# Fitting a minibinder to a MoaD family protein

A greasy sheet bordered by polar loops poses a double problem: a binder must cover nonpolar side chains while offering hydrogen bonds to the polar groups beside them. Here that surface belongs to a MoaD family protein from Thermococcus sp. LS2, and the binder is a helical protein of 93 residues. All structures and binding effects below are computed, and none is measured.

Target: MKTVHLMYAGKVSEITGKLKEDIKIDDECTVYDLLKKLTMRYTPGFKKEVFDPEKAETMPDVIILINGSIVRDFNKKLNDGDFVSILQAVSGG

Starting design: HSKALEQMAEQISKQLKKAKKKAGSLDKVTAKMLEKIIDKATAYESDLEDPIQAMNMLKRLKKDLKAGKVTEKEAVMVLRGMLTMLRDLLAAQ

Predicted starting complex, target first:
């Protein structure tokens, strides 16, 4: 069992109702598996506004980072203690 | 703590607006301009008792930008996402 640290911002945090949470995952959990779990946990808003598990795509205004690096491969395995940020990139500030 | 967070958010927002004006659009902002934005936002690290995750994310973004591992468009999107995160943290205090 591994633990990952989620951080949410903008519409993502509105949908989850929290700024952060820790999630226990199995040793083989990928970024995709985590995002699919979140999509199912935070239905229907997460699928609509954040991540479509059927297309494996984020919405255009959402960015996902692991330890500050942009996620490029959703099949990447998560490591124990990883910080996963799912952020709305609002324009104009 | 919250003063440093406020200053970080203010610098990201202000410097993105300045960079957009100077380049004509955010699509034309250069890596050098983006590094300057990151430098101004990270200048408040010594005013923190502990590094916050946002500071670590900014440092990682600068490293990835200098190494050519992220595009200018991607860096703008990360900075916008981090601005959202900082504003959410400030609102929660």

The binder meets the target mainly through helices 3 and 4. Residues belong to the binder unless marked as the target's. Each mutant is made from, and compared with, the best design so far, initially the starting design.

## Helix 4 and the target's G10 loop

Problem: Would D27R/K69E/T84A/D88E hurt the binder's predicted grip on the target?

Solution: Yes, it would weaken it greatly. On helix 4, A84 gives up threonine's contact with target A9 and its hydrogen bond to the backbone of target Q88. E88 still reaches target S13 and L19 but loses the bond to the target G10 backbone. In the loops, position 27 makes no lasting contact and position 69 keeps its backbone bond to target R72, so the damage plausibly lies on helix 4.

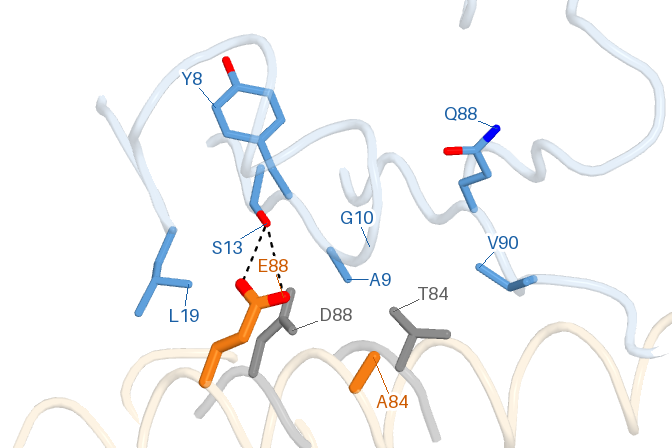
D88E and T84A near target A9, G10, S13 and Q88, with old side chains gray, new ones orange and target residues blue. Dashes in these pictures mark polar contacts in a single prediction; some don't hold up in repeat predictions, and the text doesn't count them.

Problem: Would Q53L/D88F/L89M/A92M be a gain or a loss for binding?

Solution: A large predicted loss, with no reliable placement on the target. Q53 on helix 3 had rested against target M7 and F83, while L89 and A92 only grazed target L19. Phenylalanine cannot accept D88's hydrogen bonds, which may matter more than any added nonpolar surface.

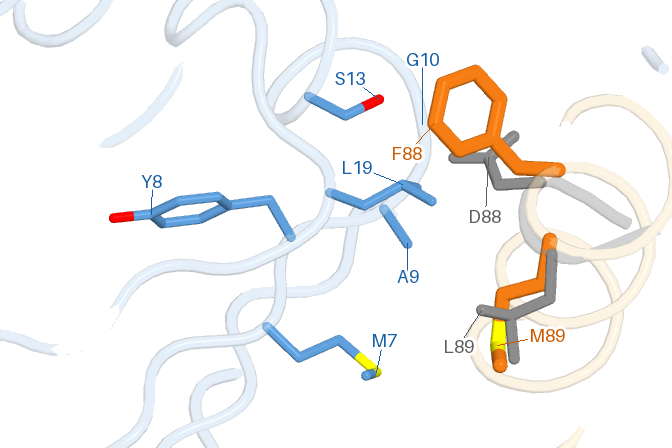
D88F and L89M beside target M7, G10, S13 and L19.

Problem: After R80S/T84V/D88Y, how well does the binder bind?

Solution: Probably far less well, and no convincing complex emerges. Serine shortens the side chain that lay against target A89 and S91, valine removes T84's hydroxyl, and a bulky ring replaces the carboxylate at 88. Their separate effects are unknown.

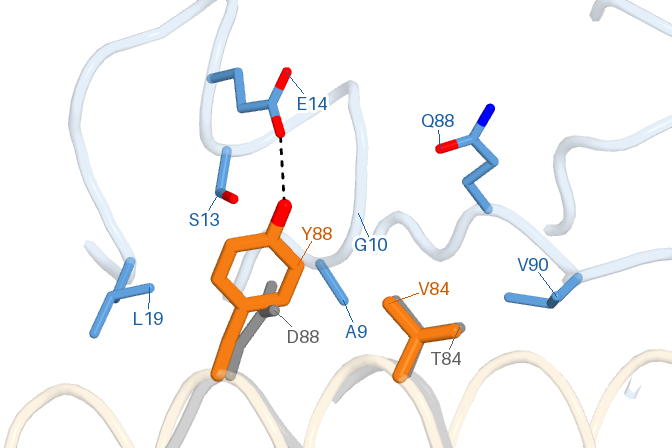
D88Y and T84V near target A9, G10, S13 and Q88.

Problem: Would K69Q/M77Q/T84W loosen the binder's hold?

Solution: Yes, binding is expected to weaken. On helix 4, Q77 retains methionine's contacts with target I63 and A89 but not with D61 and V62. Despite its size, W84 only skims the target and loses the bond to target Q88. Position 69 keeps its backbone bond, so a poorer fit of helix 4 is the likelier cause.

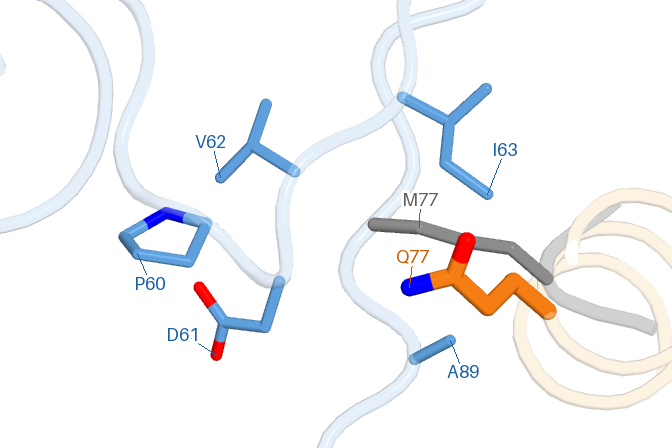
M77Q beside target D61, V62, I63 and A89.

Problem: Is V70E/M85D/D88A a gain or a loss?

Solution: A heavy predicted loss, without a dependable binding pose. M85 had covered target M7 and L87, where a charged aspartate would probably be costly to bury. A88 has no polar side chain for target G10 and S13, and the loop mutation V70E puts another charge near target I70.

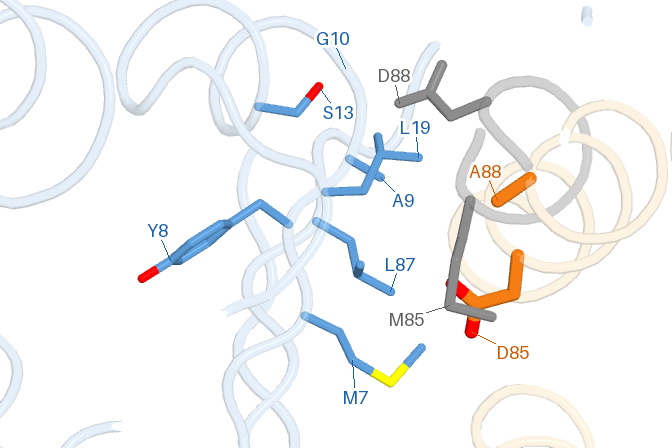
D88A and M85D, overlaid on the earlier design's pose, near target M7, G10, S13 and L87.

## Helix 3 and the target's N67 to R72 loop

Problem: After Q53S/R60N/D64Q, how well does the binder hold on?

Solution: Probably less well than before. S53 no longer reaches target M7 and F83. N60 trades arginine's contacts with target G68 and S69 for a hydrogen bond to the target N67 backbone, while Q64 preserves the bond to target S69. Lost coverage of the sheet may explain the decline.

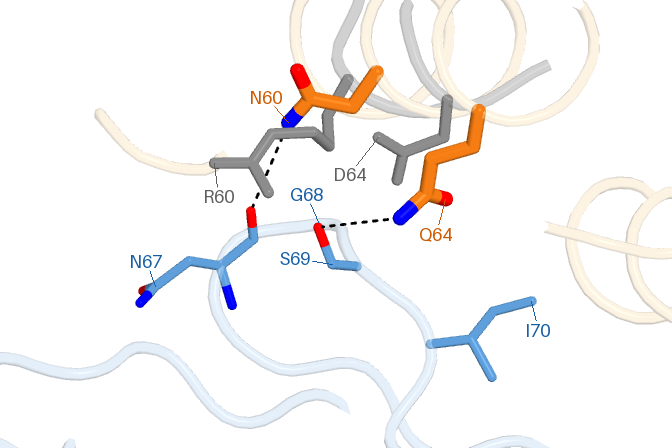
R60N and D64Q along target N67, G68 and S69.

Problem: Would R60K/K69E/E74R/M85L hurt binding?

Solution: Yes, severely, by prediction. K60 and E69 keep their predecessors' contacts, and L85 touches target A9 as well as M7 and L87. At the start of helix 4, however, E74R ends the salt bridge with target R72 and brings like charges together. That is the likeliest culprit, and V78 also slips off target L65.

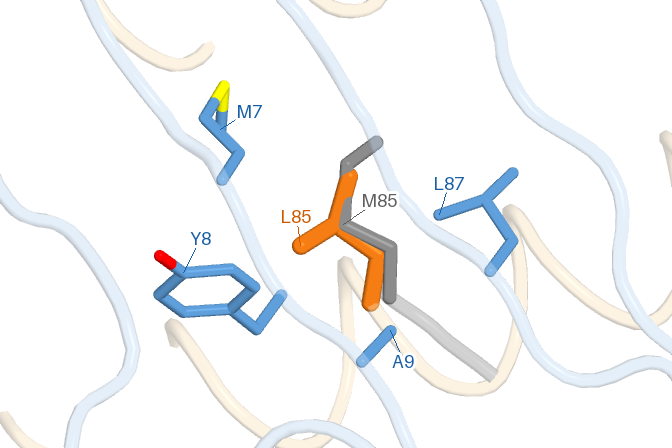
M85L against target M7, A9 and L87.

## Helix 4 and the target's I63 strand

Problem: Would E10K/R60Q/M77R be a gain or a loss?

Solution: A predicted gain, so all three mutations are carried forward. Methionine at 77 offered only nonpolar contact. Arginine still leans on target I63 and also donates hydrogen bonds to the backbone of target P60 and V62, which plausibly suits this exposed strand edge. Q60 stays against target G68 but loses the bond to target S69, and K10 on helix 1 makes no lasting contact. No mutation is tested alone, so the credit remains shared.

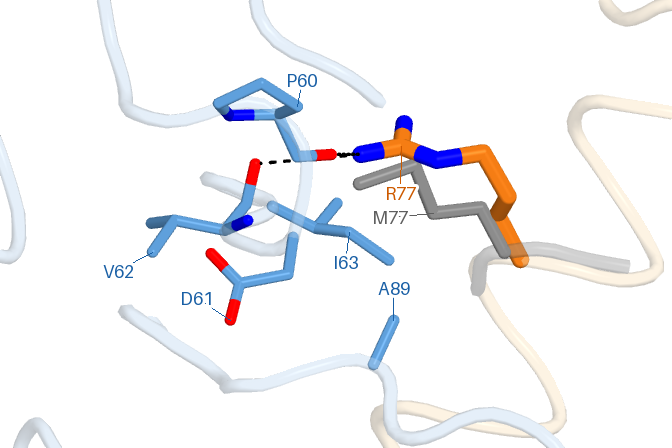
M77R beside target P60, V62 and I63.

Problem: After Q60R/V78Y/R80H/D88L, how well does the binder bind?

Solution: Probably much less well. Y78 adds a hydrogen bond to the target G68 backbone, which R60 also lies against. But H80 loses target A89, and L88, though it touches target A9 and L19, cannot bond to target G10. The backbone bonds from R77 to target V62 and from T84 to target Q88 also vanish, suggesting that helix 4 sits differently.

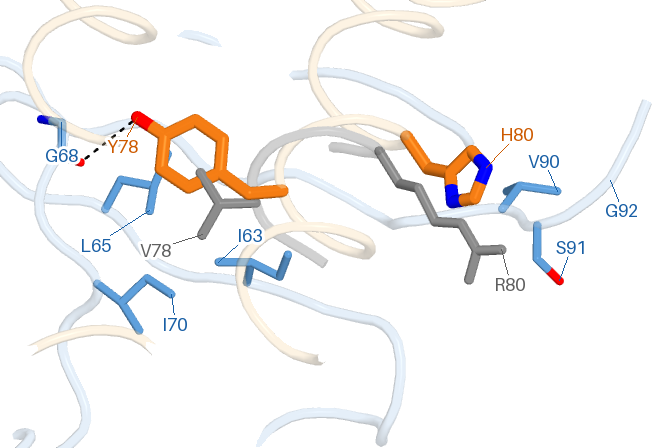
V78Y and R80H with target L65, G68, I70 and S91.

Problem: Would Q53L/E74K/R77G/M82R weaken the grip?

Solution: Yes, the modelled grip weakens sharply. K74 still touches target I70 but cannot pair with target R72. G77 has no side chain to reach the target backbone, and glycine tends to destabilize helices. L53 loses target F83, while R82 only brushes target M7 and L87. New contacts elsewhere, such as I52 with target F83, apparently fail to compensate.

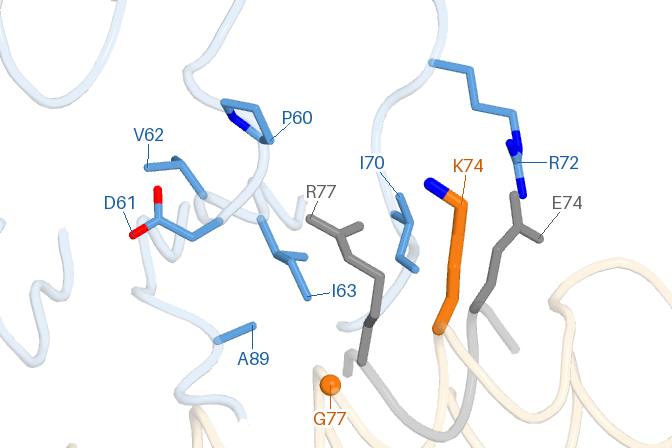
R77G and E74K near target P60, V62, I63 and R72.

Problem: Is L48K/Q60R/R77M/L86A a gain or a loss?

Solution: A large predicted loss. Positions 60 and 77 regain their original residues and contacts, at the price of arginine's bonds to target P60 and V62, and D64 lets go of target S69. Neither L48 nor L86 had a lasting target contact, so replacing these leucines may harm the binder's own fold.

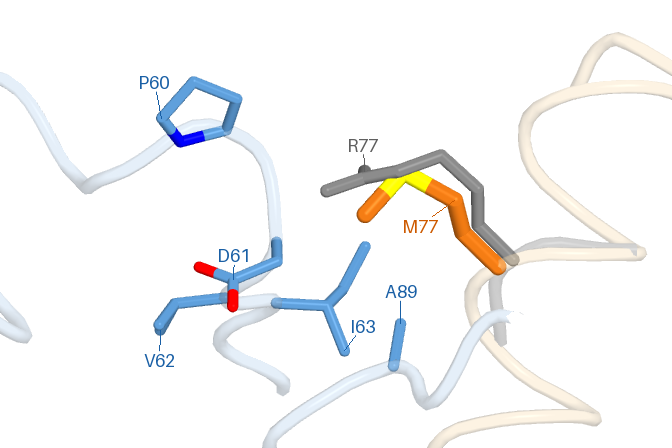
R77M beside target P60, D61, V62 and I63.

Problem: After L61R/E74R/R77Q/A92G, how well does the binder bind?

Solution: Probably far less well, with no trustworthy docked arrangement. L61 and A92 were marginal contacts, near target G68 and L19 respectively. More suspect are the renewed charge reversal opposite target R72 and the shorter, neutral side chain at 77.

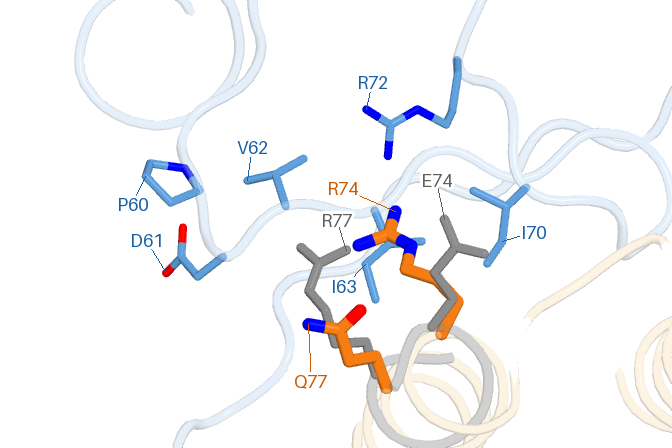
R77Q and E74R near target P60, V62, I70 and R72.

Problem: Would E74D/V78F/G81I/R87H hurt the binder's hold?

Solution: Yes, predicted binding falls steeply and the pose becomes uncertain. V78 had nestled against target L65 and I70, and G81 lay near target I63 and L87, so larger side chains may push the helix away. D74 keeps its charge but has less reach, while R87 had only grazed target G93.

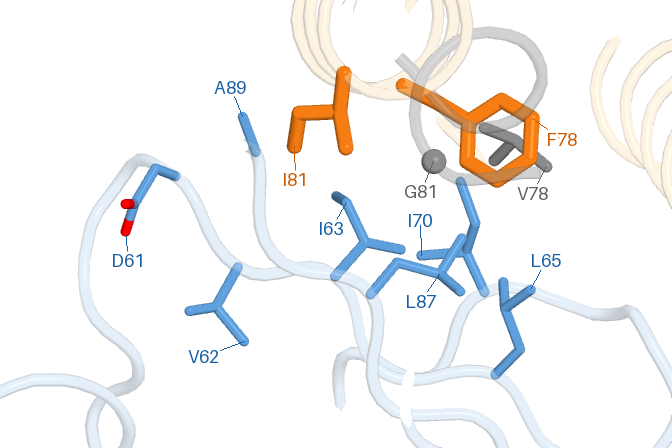
V78F and G81I facing target I63, L65, I70 and L87.

## The target's sheet and its rim

Problem: Would I52Q/T84V/D88E be a gain or a loss?

Solution: Neither one, as predicted, so the best design so far stays. The longer E88 keeps the bond to target G10 and contact with target L19, adding target A9 and a hydrogen bond to target S13. V84 loses the bond to target Q88 and only skims target A9, while position 52 makes no lasting contact. Gains and losses may cancel.

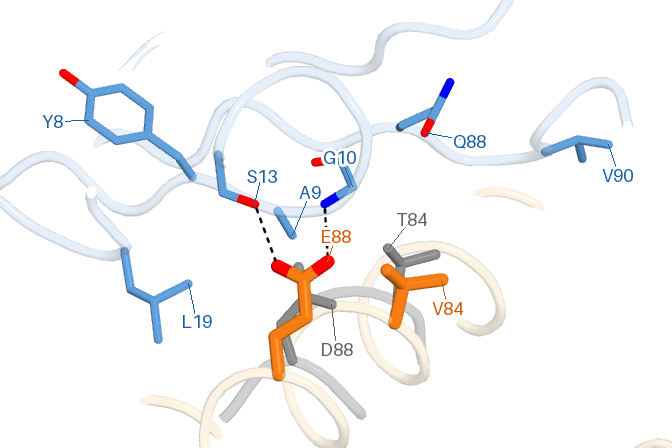
D88E and T84V near target A9, G10, S13 and Q88.

Problem: After S13L/L61H/K69I/T84S, how well does the binder bind?

Solution: Probably much less well. On helix 1, L13 cannot make serine's hydrogen bond to the target G93 backbone. S84 keeps the bond to target Q88 but, lacking a methyl group, loses target A9. H61 and I69 preserve the earlier contacts, though V70 leaves target I70. These modest changes do not fully explain so large a drop.

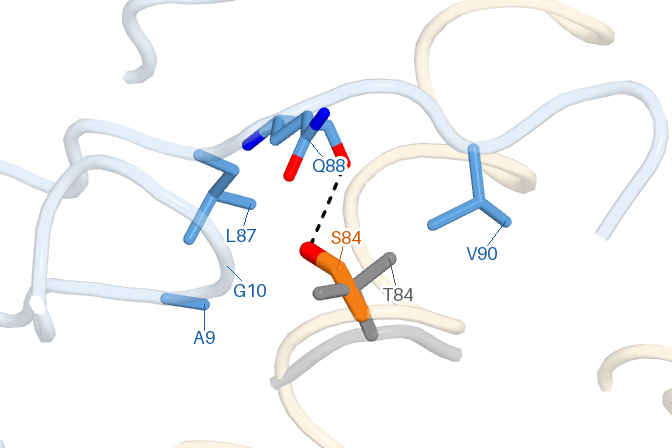
T84S beside target A9 and Q88.

Problem: Would D64K/R77Y/D88S weaken the grip?

Solution: Yes, greatly, in a prediction that yields no credible complex. All three mutations alter hydrogen-bonding side chains: D64 had bonded to target S69, R77 to target P60 and V62, and D88 to target G10. The replacements are polar too, but probably lack the needed charge or geometry.

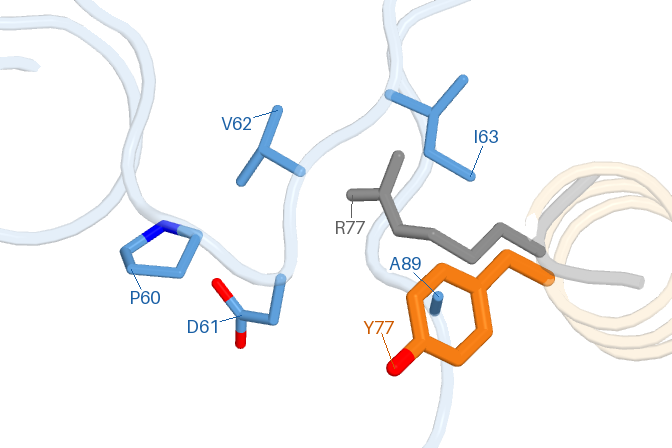
R77Y beside target P60, V62 and I63.

Problem: Is M57Q/K69Q/G81F/M85F a gain or a loss?

Solution: A predicted loss, despite new contacts. Q57 on helix 3 reaches target M7 and N67 and bonds to target S85. F81 meets target A9, S85 and L87, while F85 exchanges target L87 for L19. Q69 keeps its backbone bond. However, R77 shifts from target P60 and V62 to D61, and V78 leaves target I70, suggesting that the rings displace helix 4.

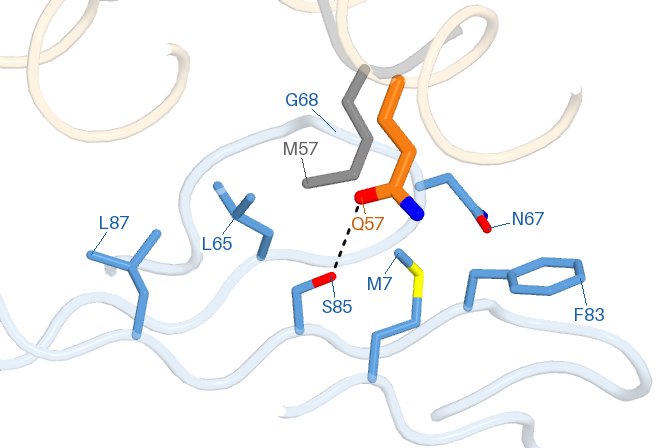
M57Q among target M7, N67, G68 and S85.

Problem: After K22A/Y44F/P51D/D88E, how well does the binder bind?

Solution: Probably better than before, and these mutations are kept. E88 again bonds to target G10 and S13 while touching target A9 and L19. D50 forms a salt bridge with target K20 and L89 meets target M7, although the bonds to target V62 and Q88 disappear. Positions 22, 44 and 51 make no lasting contact but might affect the fold. Since D88E also appears in a neutral mutant and a much weaker one, it cannot take sole credit.

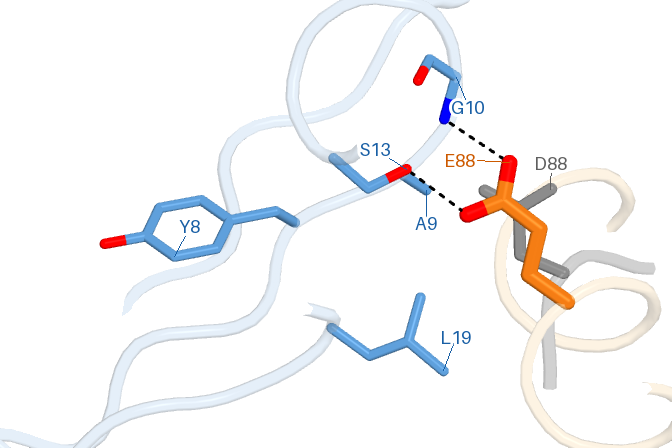
D88E beside target A9, G10, S13 and L19.

## What this target wants

The best design overall carries E10K/K22A/Y44F/P51D/R60Q/M77R/D88E. It has a confidently modelled interface and is predicted to bind better than the starting design.

Final design: HSKALEQMAKQISKQLKKAKKAAGSLDKVTAKMLEKIIDKATAFESDLEDDIQAMNMLKQLKKDLKAGKVTEKEAVRVLRGMLTMLRELLAAQ

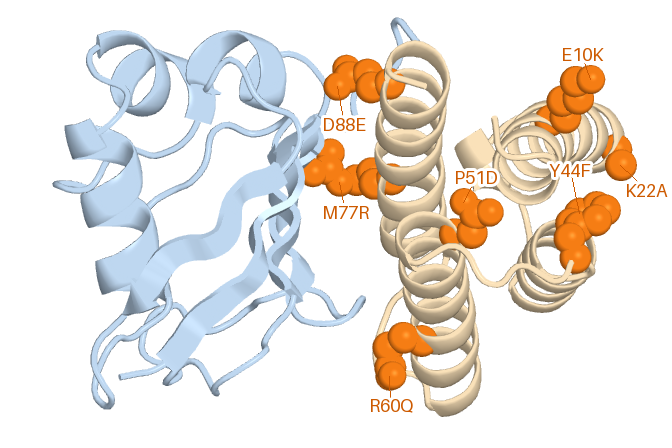
The final complex, with the target pale blue, the binder pale orange and side chains that differ from the start as orange spheres.

Because every mutant combines mutations, preferences at single positions are inferences. In the centre, the predictions favor a compact nonpolar fit: V78 against target I63, L65 and I70, glycine at 81, and M85 over target M7, A9 and L87. T84 adds contact with target A9, though its hydrogen bond seems dispensable. On helix 3, Q53 and M57 cover target F83.

Around that centre, they favor polar side chains with enough reach: glutamate at 74 for target R72, arginine at 77 for the backbone near target P60, and a carboxylate at 88 for target G10 and S13. D64 bonds to target S69 and D50 pairs with target K20, while position 69 binds through its backbone whichever side chain is tried.

The predictions argue against positive charge at 74, charge at 85, bulky residues at 78 and 81, and removing the acid at 88.